The starting design was an 87-residue, three-helix minibinder, modelled against a thioesterase domain-containing protein with its first helix lying across the target's strands.

Starting binder: SAYEQLLNLLELRKNIFLSFLSKAKEYFFEEDKKFVEEKMEEIRKAFDEAFKIFEKTDKKDLLVSYDAWYEANEKALKAIRKIFQPQ

Target: MVVGVVEDWFSEALNWSFQEMHLEHKLGVPTVSIECQFQSACRIGDTIDFSLTLAHLGNSSCTVHIVAQCQDRPVFDTKNILVLTELSAEALVSRPFPESYREKMKPYLEG

Predicted complex (target, then binder):
């Protein structure tokens, strides 16, 4: 779900689907680091609400902060570092976020 | 190549889902842990199927490889939703 929340965010908030990114633009946003902290137990059947913010927005990377809550009780949170990466034959090469997408990302910054 | 990058993303995505659920399982009540394990196995199988398709597919047939990647991702998300948003 955490990865699905990120993918949905790209599609819905940024209007930039992973399919378009991968096949048409030859780009990807691999997660290069993930931290998660689990706060409390949950049960199958609990309704979990997810919220997404950006803890950091760099030139070619961002840190996505996802908080999962059950009725205002924190269940877990994650911080995922994503790098916009050119899909090339030889090596992963980072690329700056295009300005139009960067502008759509800025409202999600924390603080 | 795009094929090799998709293959790397397939491996990374599998590891992210399984590592997350492995940790998350310890925060479920004992009677629910078996269900989480069952969904993890569904995810593992979905990605294993996609890896087999990647192995059999001509690297120039990126649409076939992408469809396999997309299908595995969708199966994994469906399994995760049954854990956290079962509706």
């Amino acid at each position: 779900m955490v990865v699905g929340v990120v993918e949905d965010w790209f599609s819905e908030a940024l209007n930039w689907s992973f399919q378009e990114m991968h096949l048409e633009h030859k780009l990807g946003v691999p997660t290069v680091s993930i931290e998660c902290q689990f706060q409390s137990a949950c049960r199958i059947g609990d309704t979990i609400d997810f919220s997404l913010t950006l803890a950091h927005l760099g030139n070619s990377s961002c840190t996505v902060h996802i908080v999962a809550q059950c009725q205002d009780r924190p269940v877990f949170d994650t911080k995922n570092i994503l790098v916009l990466t050119e899909l090339s034959a030889e090596a992963l090469v980072s690329r700056p976020f295009p300005e139009s997408y960067r502008e759509k990302m800025k409202p999600y910054l924390e603080g | 190549s795009a094929y090799e990058q998709l293959l790397n993303l397939l491996e990374l995505r599998k590891n992210i889902f399984l590592s997350f659920l492995s940790k998350a399982k310890e925060y479920f009540f004992e009677e629910d842990k078996k269900f989480v394990e069952e969904k993890m196995e569904e995810i593992r199988k979905a990605f294993d199927e996609a890896f087999k398709i990647f192995e059999k597919t001509d690297k120039k047939d990126l649409l076939v490889s992408y469809d396999a990647w997309y299908e595995a991702n969708e199966k994994a998300l469906k399994a995760i939703r049954k854990i956290f948003q079962p509706q």

Every structure and effect described here was computed, not measured.

On binder helix 1, F20, K23, A24 and Y27 gathered around target F38. The following loop and helix 2 covered target A41 through I44, with binder E31 and D32 forming salt bridges to target R43. Helix 3 reached target H22, M1 and G4, and binder F84, in the tail, rested against target I48 and F76. Each step made substitutions in the running best, initially this starting binder.

Step 1 was Y66L, replacing a helix 3 tyrosine that lay against target H22. The prediction for this variant: no gain, no loss. Leucine kept that contact and also reached target L23, suggesting that an aromatic ring was not essential there.

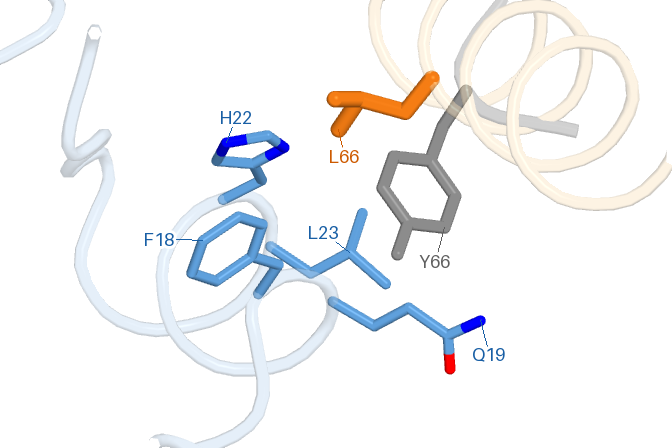
Y66L beside target F18, Q19, H22 and L23, with the old side chain gray, the new one orange and target residues blue. Each close-up shows one of several predicted models, with close polar atoms joined by dashes; the text goes by what most predictions agree on, which may be fewer bonds.

Step 2, E4D+Q5D+K23Q, changed helix 1, where E4 had no stable partner, Q5 touched target L92 and K23 leaned on target F38. In silico, affinity was on par with the running best. Both contacts survived, D5 hydrogen-bonded to the backbone of target L92, and binder L9 reached that residue too, all without net benefit.

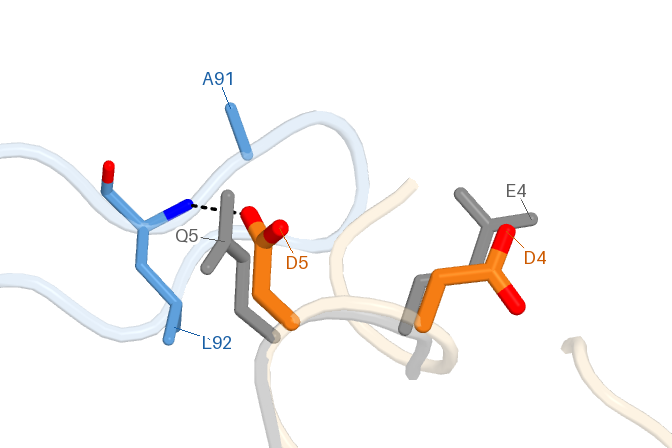
Q5D and E4D with target A91 and L92, the old binder overlaid on the new pose.

Step 3 was F28M+F84H+Q85K. F28, in the loop after helix 1, had covered target C42, R43 and I44; in the tail, F84 had met target I48 and F76, while Q85 grazed target I48. The model said the combination weakened the interface. It could not place this binder reliably, so there were no new contacts to interpret. Removing two phenylalanines may have cost too much hydrophobic packing, but no single substitution could be blamed.

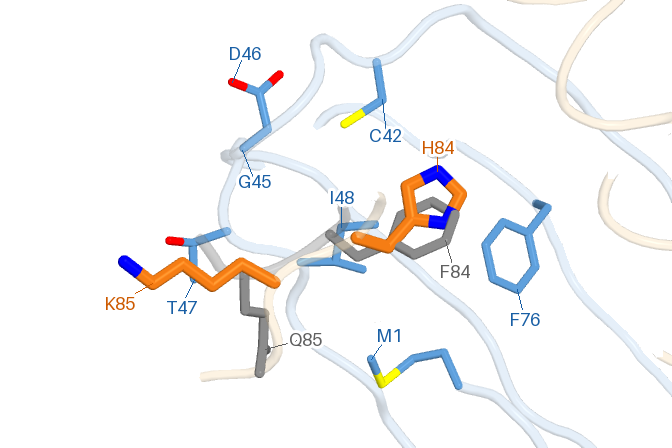
Q85K and F84H with target residues including M1, C42, I48 and F76.

Step 4 tried I16F+Y27F+F29Y in helix 1 and the next loop. I16 had brushed target T31, Y27 had touched target F38 and S40 and shared a backbone hydrogen bond with target C42, and F29 had met target A41 and R43. According to the prediction, the binder was no better or worse at holding the target. F16 reached target I34, F27 kept its packing but lost the hydrogen bond, and Y29 lay against target C42 and R43. Gains and losses may have cancelled.

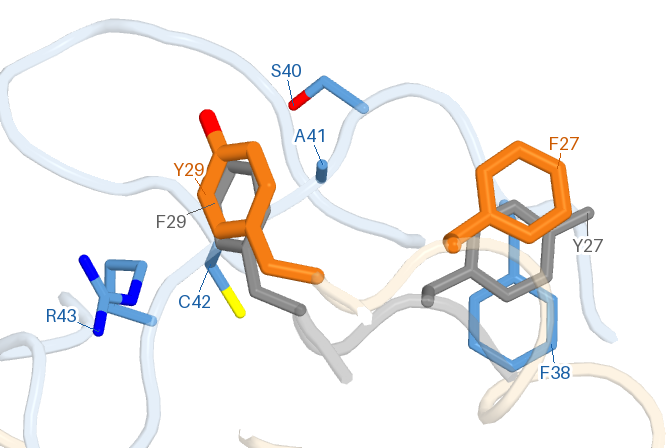
Y27F and F29Y beside target F38, S40, A41, C42 and R43.

Step 5, L9M, replaced the helix 1 leucine resting on target P30. Introduced into the binder, it left predicted affinity unchanged. Methionine sat on the same proline, plausibly because it offers a similar amount of nonpolar surface.

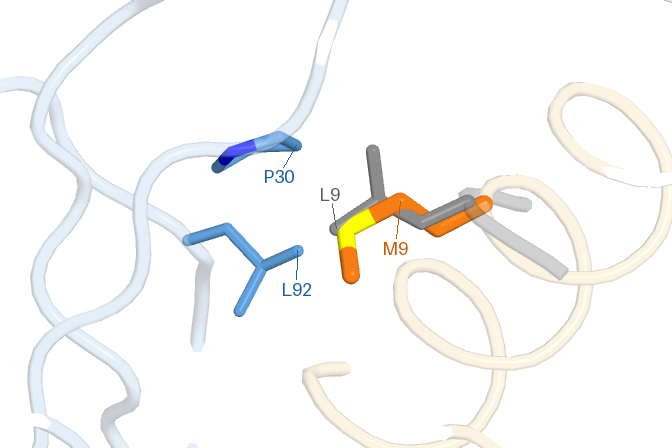
L9M with target P30 and L92, the old binder overlaid on the new pose.

Step 6 was E4T, at a helix 1 position with no lasting target contact. Against the running best, computed binding was a tie. Threonine found no partner either, which probably explained the indifference.

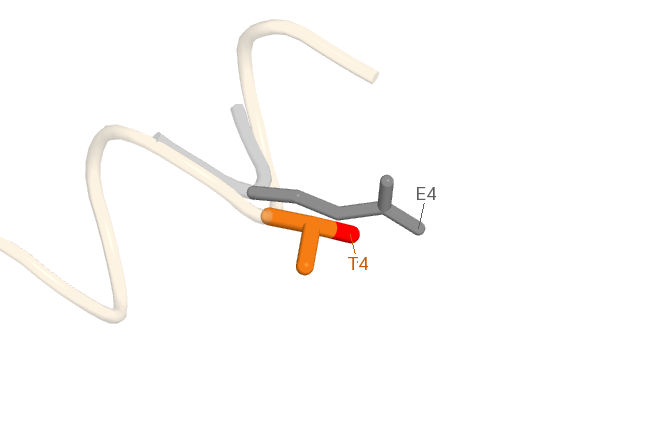
E4T in an overlay of the old binder on the new pose, with no target residue near enough to draw.

Step 7 combined L63N+Y66F+N73S on helix 3. Of the original residues, only Y66 had a consistent partner, target H22. The modelled verdict: nothing gained, nothing lost. F66 touched target H22 and L87, N63 skimmed target K26, and S73 made no regular contact. A tie for the group did not establish that each substitution was neutral.

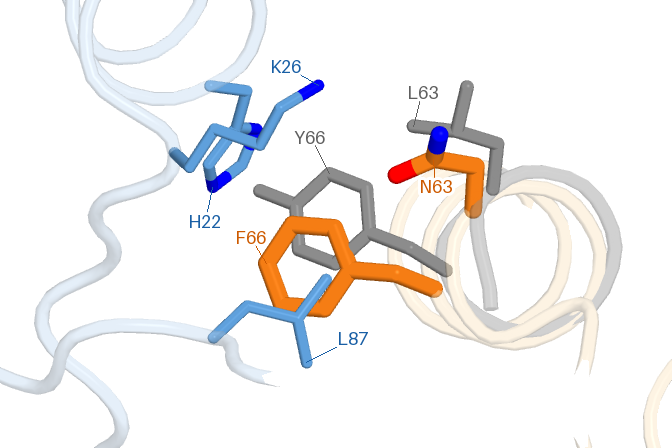
Y66F and L63N with target H22, K26 and L87, the old binder overlaid on the new pose.

Step 8, Y66Q, put a polar amide in place of the ring against target H22. Predicted affinity was level with the running best. Glutamine only grazed target H22 and L87, but binder Q5 picked up target A91 and binder L62 picked up target L87, perhaps compensating.

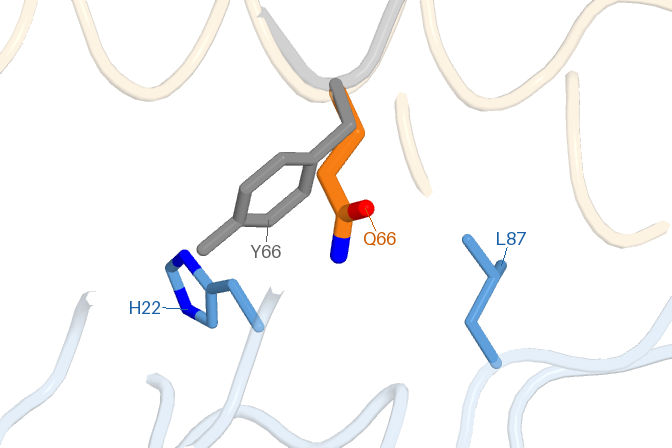
Y66Q with target H22 and L87, the old binder overlaid on the new pose.

Step 9 was F35Y, adding a hydroxyl to the helix 2 ring that contacted target I44. The model said this left the interface intact. Tyrosine met the same isoleucine, so the ring apparently did the same job with or without the hydroxyl.

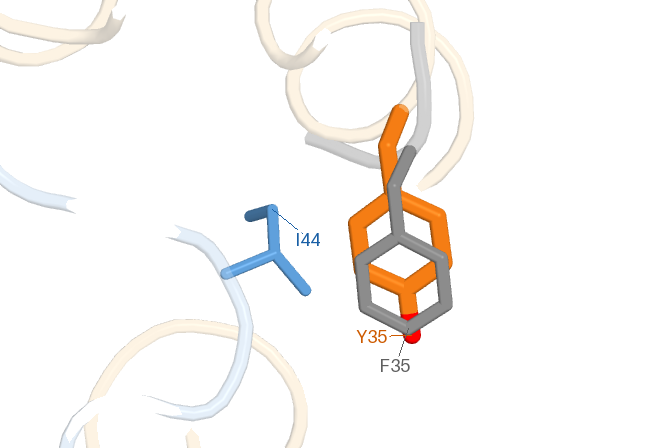
F35Y beside target I44.

Step 10, L9Y+F17L+K23W, changed helix 1 residues that touched target P30, V3 and F38, respectively. The prediction had the binder holding on just as well as before. Y9 spread over target H22, G28, V29 and P30, hydrogen-bonding to the histidine and the valine's backbone. L17 kept target V3, and W23 covered target C36, Q37 and F38. The richer contacts did not explain the tie, and the starting design remained the running best.

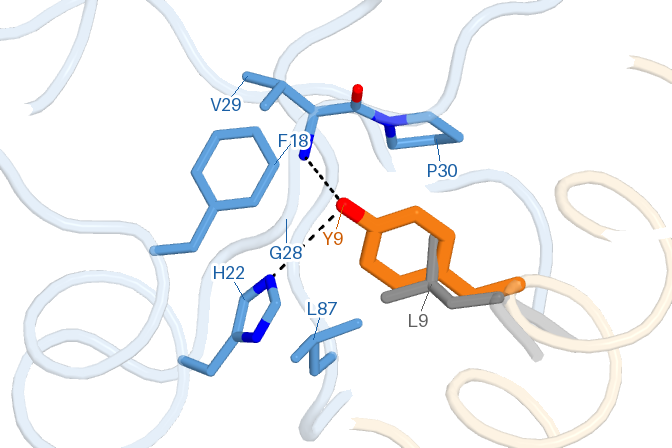
L9Y among target F18, H22, G28, V29, P30 and L87.

Step 11 was Y66F alone, removing the hydroxyl from the ring against target H22. It gave an improved predicted affinity and became the running best. F66 contacted target H22, K26 and L87. Elsewhere, binder L62 gained target L87 and binder R81 formed a salt bridge with target E7, while binder L77 lost target G4. Since leucine and glutamine had only tied with tyrosine, this patch may prefer a fully nonpolar ring. The accompanying substitutions in step 7 had presumably masked the benefit.

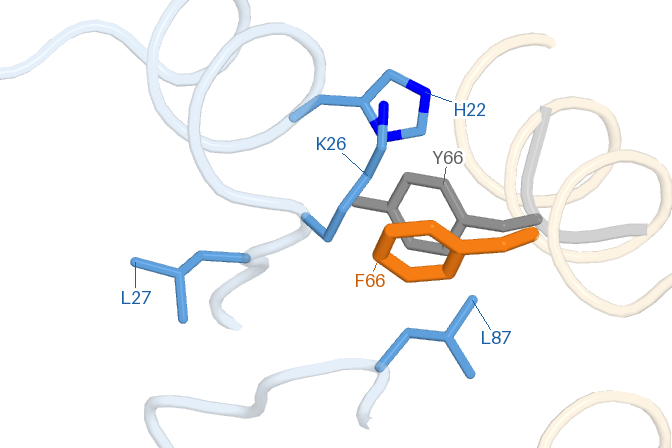
Y66F with target H22, K26, L27 and L87, the old binder overlaid on the new pose.

Step 12 added R13N+F28M+L77N to the Y66F design. There, R13 on helix 1 hydrogen-bonded to target T31, loop residue F28 covered target C42, R43 and I44, and L77 on helix 3 touched target V3. In predicted binding, the advantage went to the variant by a wide margin, and all three were carried forward.

N13 hydrogen-bonded to the backbone of target T31, M28 kept only target I44, and N77 met target M1 while hydrogen-bonding to target E7. Binder D32, R81 and F84 gained packing against target R43, G4 and C42, respectively, although binder Y27 lost target S40 and its backbone bond to target C42. Short amides may have suited these polar partners and let the binder settle differently, but the credit belonged to the set. F28M had also been part of step 3, with the opposite result.

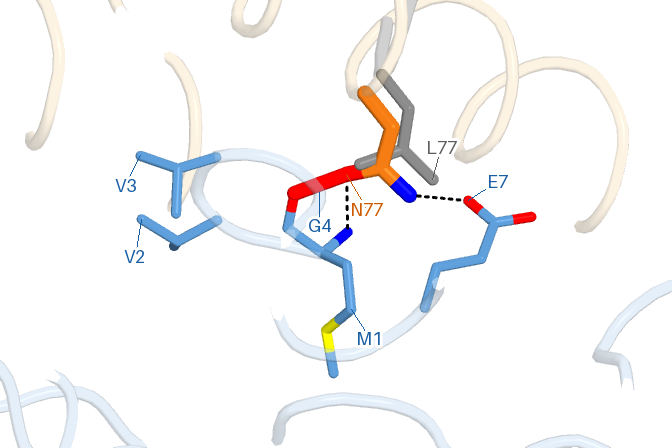
L77N beside target M1, V2, V3, G4 and E7.

Step 13 was L9A+K23R+L63M, at positions then touching target P30, F38 and K26, respectively. This variant was one to drop, predicted to bind worse. M63 and R23 kept their partners, and R23 added a hydrogen bond to the backbone of target C36, but A9 lost hold of the proline. That made the shortened side chain the likeliest cause, though it was not tested alone.

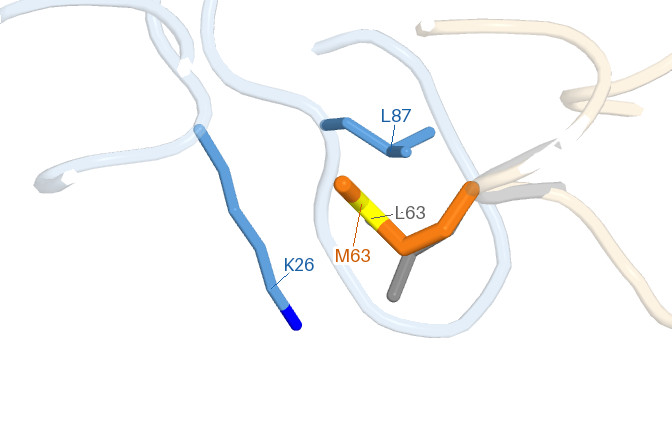
L63M beside target K26 and L87.

Step 14, I80M, replaced a helix 3 isoleucine lying against target V3. In silico, affinity matched the running best. Methionine only brushed target V2 and V3, while binder I83 lost target I44 and binder F84 lost target C42. Those contacts seemed dispensable, but with no gain, I80 stayed.

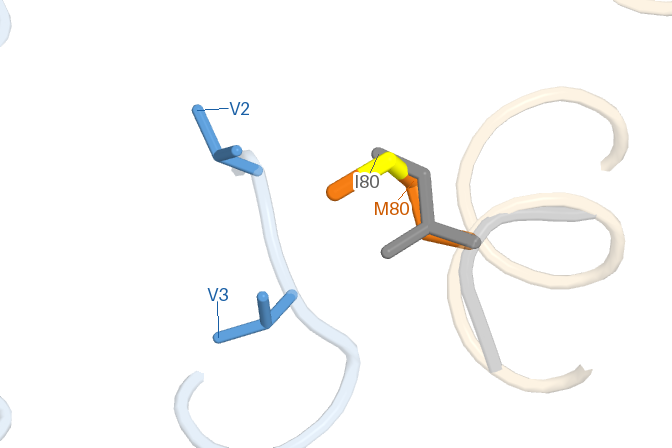
I80M beside target V2 and V3.

Step 15 was T57I+L63D+Y70R. Loop residue T57 had no regular partner; on helix 3, L63 touched target K26 and Y70 lay across target F18, Q19 and H22. The model said the interface weakened. I57 stayed unengaged and D63 formed a salt bridge with target K26, but R70 retained only target H22. Binder R81 gained packing and a backbone hydrogen bond at target V3, while binder I16, F20 and D32 lost packing against target T31, V2 and R43, respectively. The new charge pair may have been poor payment for the tyrosine's broad surface.

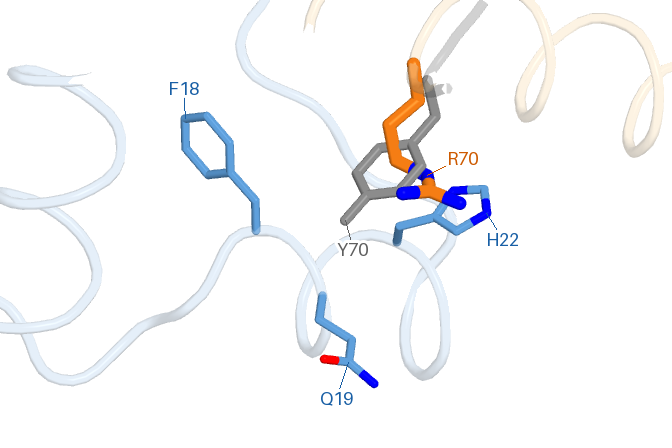
Y70R beside target F18, Q19 and H22.

Step 16, F66D, replaced the ring that by then sat among target H22, K26, L27 and L87. According to the prediction, it made the binder worse at holding the target. Aspartate touched and hydrogen-bonded to target H22 but lost the rest. Neutral glutamine had been tolerated in place of tyrosine earlier, so the penalty probably reflected losing phenylalanine's wider packing, placing a charge near leucines, or both.

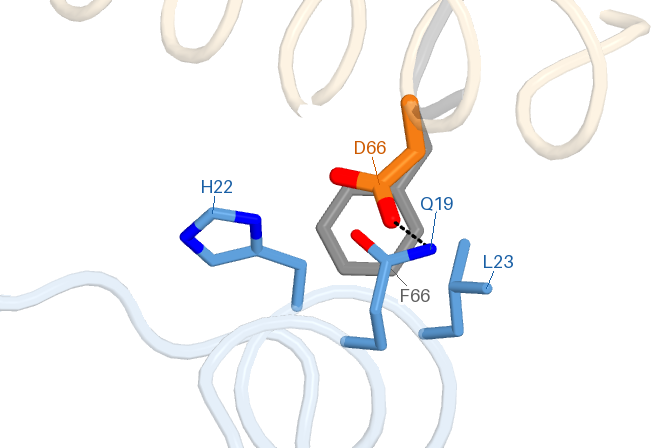
F66D with target Q19, H22 and L23, the old binder overlaid on the new pose.

Step 17 was L6M, where helix 1 met target L92. With it in the binder, expected affinity was conserved. Methionine kept the contact, suggesting that either hydrophobic side chain would serve.

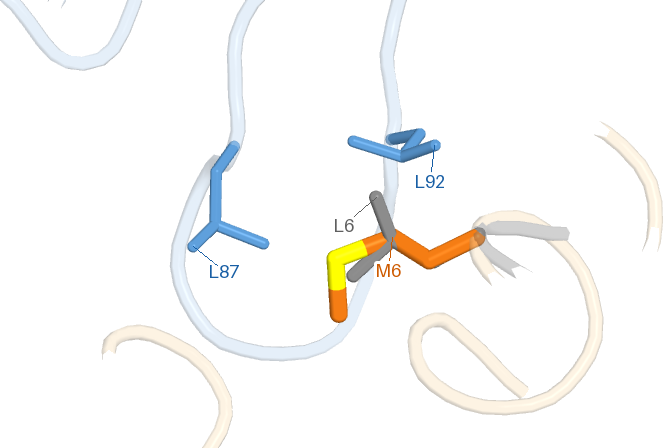
L6M beside target L87 and L92.

Step 18, E74R, reversed a negative charge on helix 3 that sat close to another, target E7. Against the running best, predicted binding came out even. Arginine removed the like-charge pairing but found no steady partner. The repulsion may have been small to begin with, as it often is when water screens the charges.

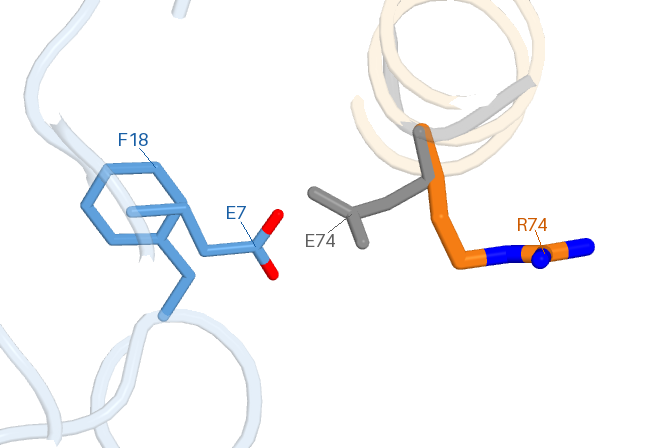
E74R with target E7 and F18.

Step 19 was A2E+L9V+N13V, all on helix 1. A2 had touched target A91, L9 had rested on target P30, and N13 had hydrogen-bonded to the backbone of target T31. The variant was a clear discard, predicted to bind far worse. E2 contacted target E90 and A91, and binder L62 gained target E90, but V9 lost the proline and V13 merely grazed the threonine. Binder Q5 also lost its packing and hydrogen bond at target L92. Valine is shorter than leucine, has no side-chain hydrogen-bonding group and is a poor helix former, so several effects may have loosened this end of the helix together.

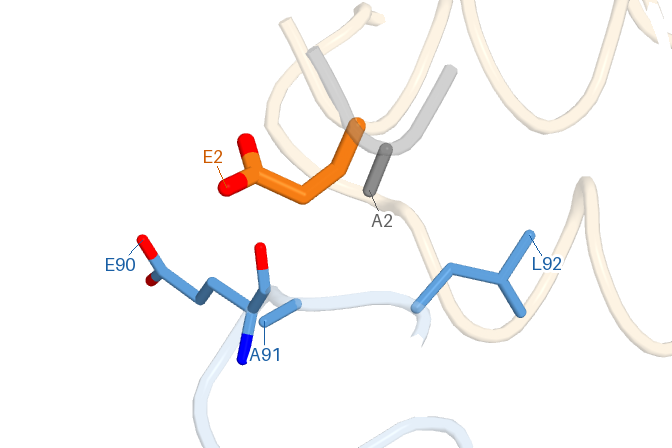
A2E beside target E90, A91 and L92.

The best design overall was the one from step 12, carrying R13N+F28M+Y66F+L77N. It was predicted to bind far better than the start, with a confidently modelled interface.

Final binder: SAYEQLLNLLELNKNIFLSFLSKAKEYMFEEDKKFVEEKMEEIRKAFDEAFKIFEKTDKKDLLVSFDAWYEANEKANKAIRKIFQPQ

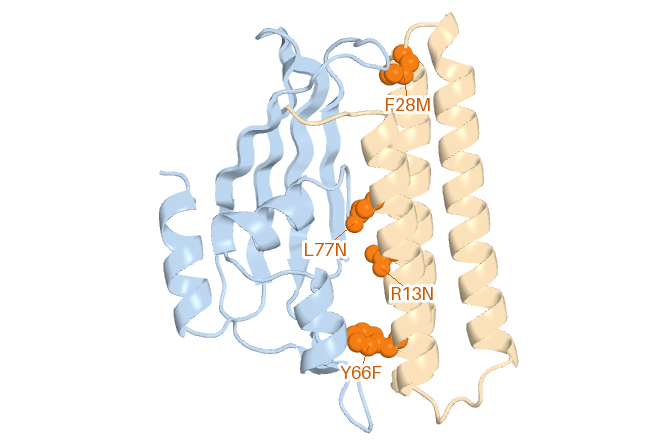
The final complex, with the target pale blue, the binder pale orange and side chains that differ from the start as orange spheres.

Taken together, the predictions favored a binder with broad hydrophobic packing and well-placed polar contacts. In the final model, binder F20, K23, A24 and Y27 surrounded target F38, binder E31 and D32 paired with target R43, and binder M28 and F35 covered target I44. Binder R81 paired with target E7 and D8, F84 met target C42 and F76, and the tail made backbone hydrogen bonds to target I48. Several of these binder residues, including F20, E31, D32 and R81, were never varied, so the case for them was structural only.

The clearest predicted preference was for phenylalanine at binder position 66, facing target H22, K26, L27 and L87. Combined substitutions also pointed to a side chain at least as large as leucine at position 9 to reach target P30, and to keeping tyrosine at 70. Asparagines at 13 and 77, bonding to target T31 and E7, were favored as a set with methionine at 28. Binder positions 4, 6, 35, 74 and 80 tolerated the replacements tried.

The predictions argued against aspartate at binder position 66, and against combinations that shrank position 9, put valine at 13, traded the ring at 70 for arginine, or removed the phenylalanines at 28 and 84 together. In several of those variants, a new hydrogen bond or salt bridge did not appear to make up for the packing that was lost.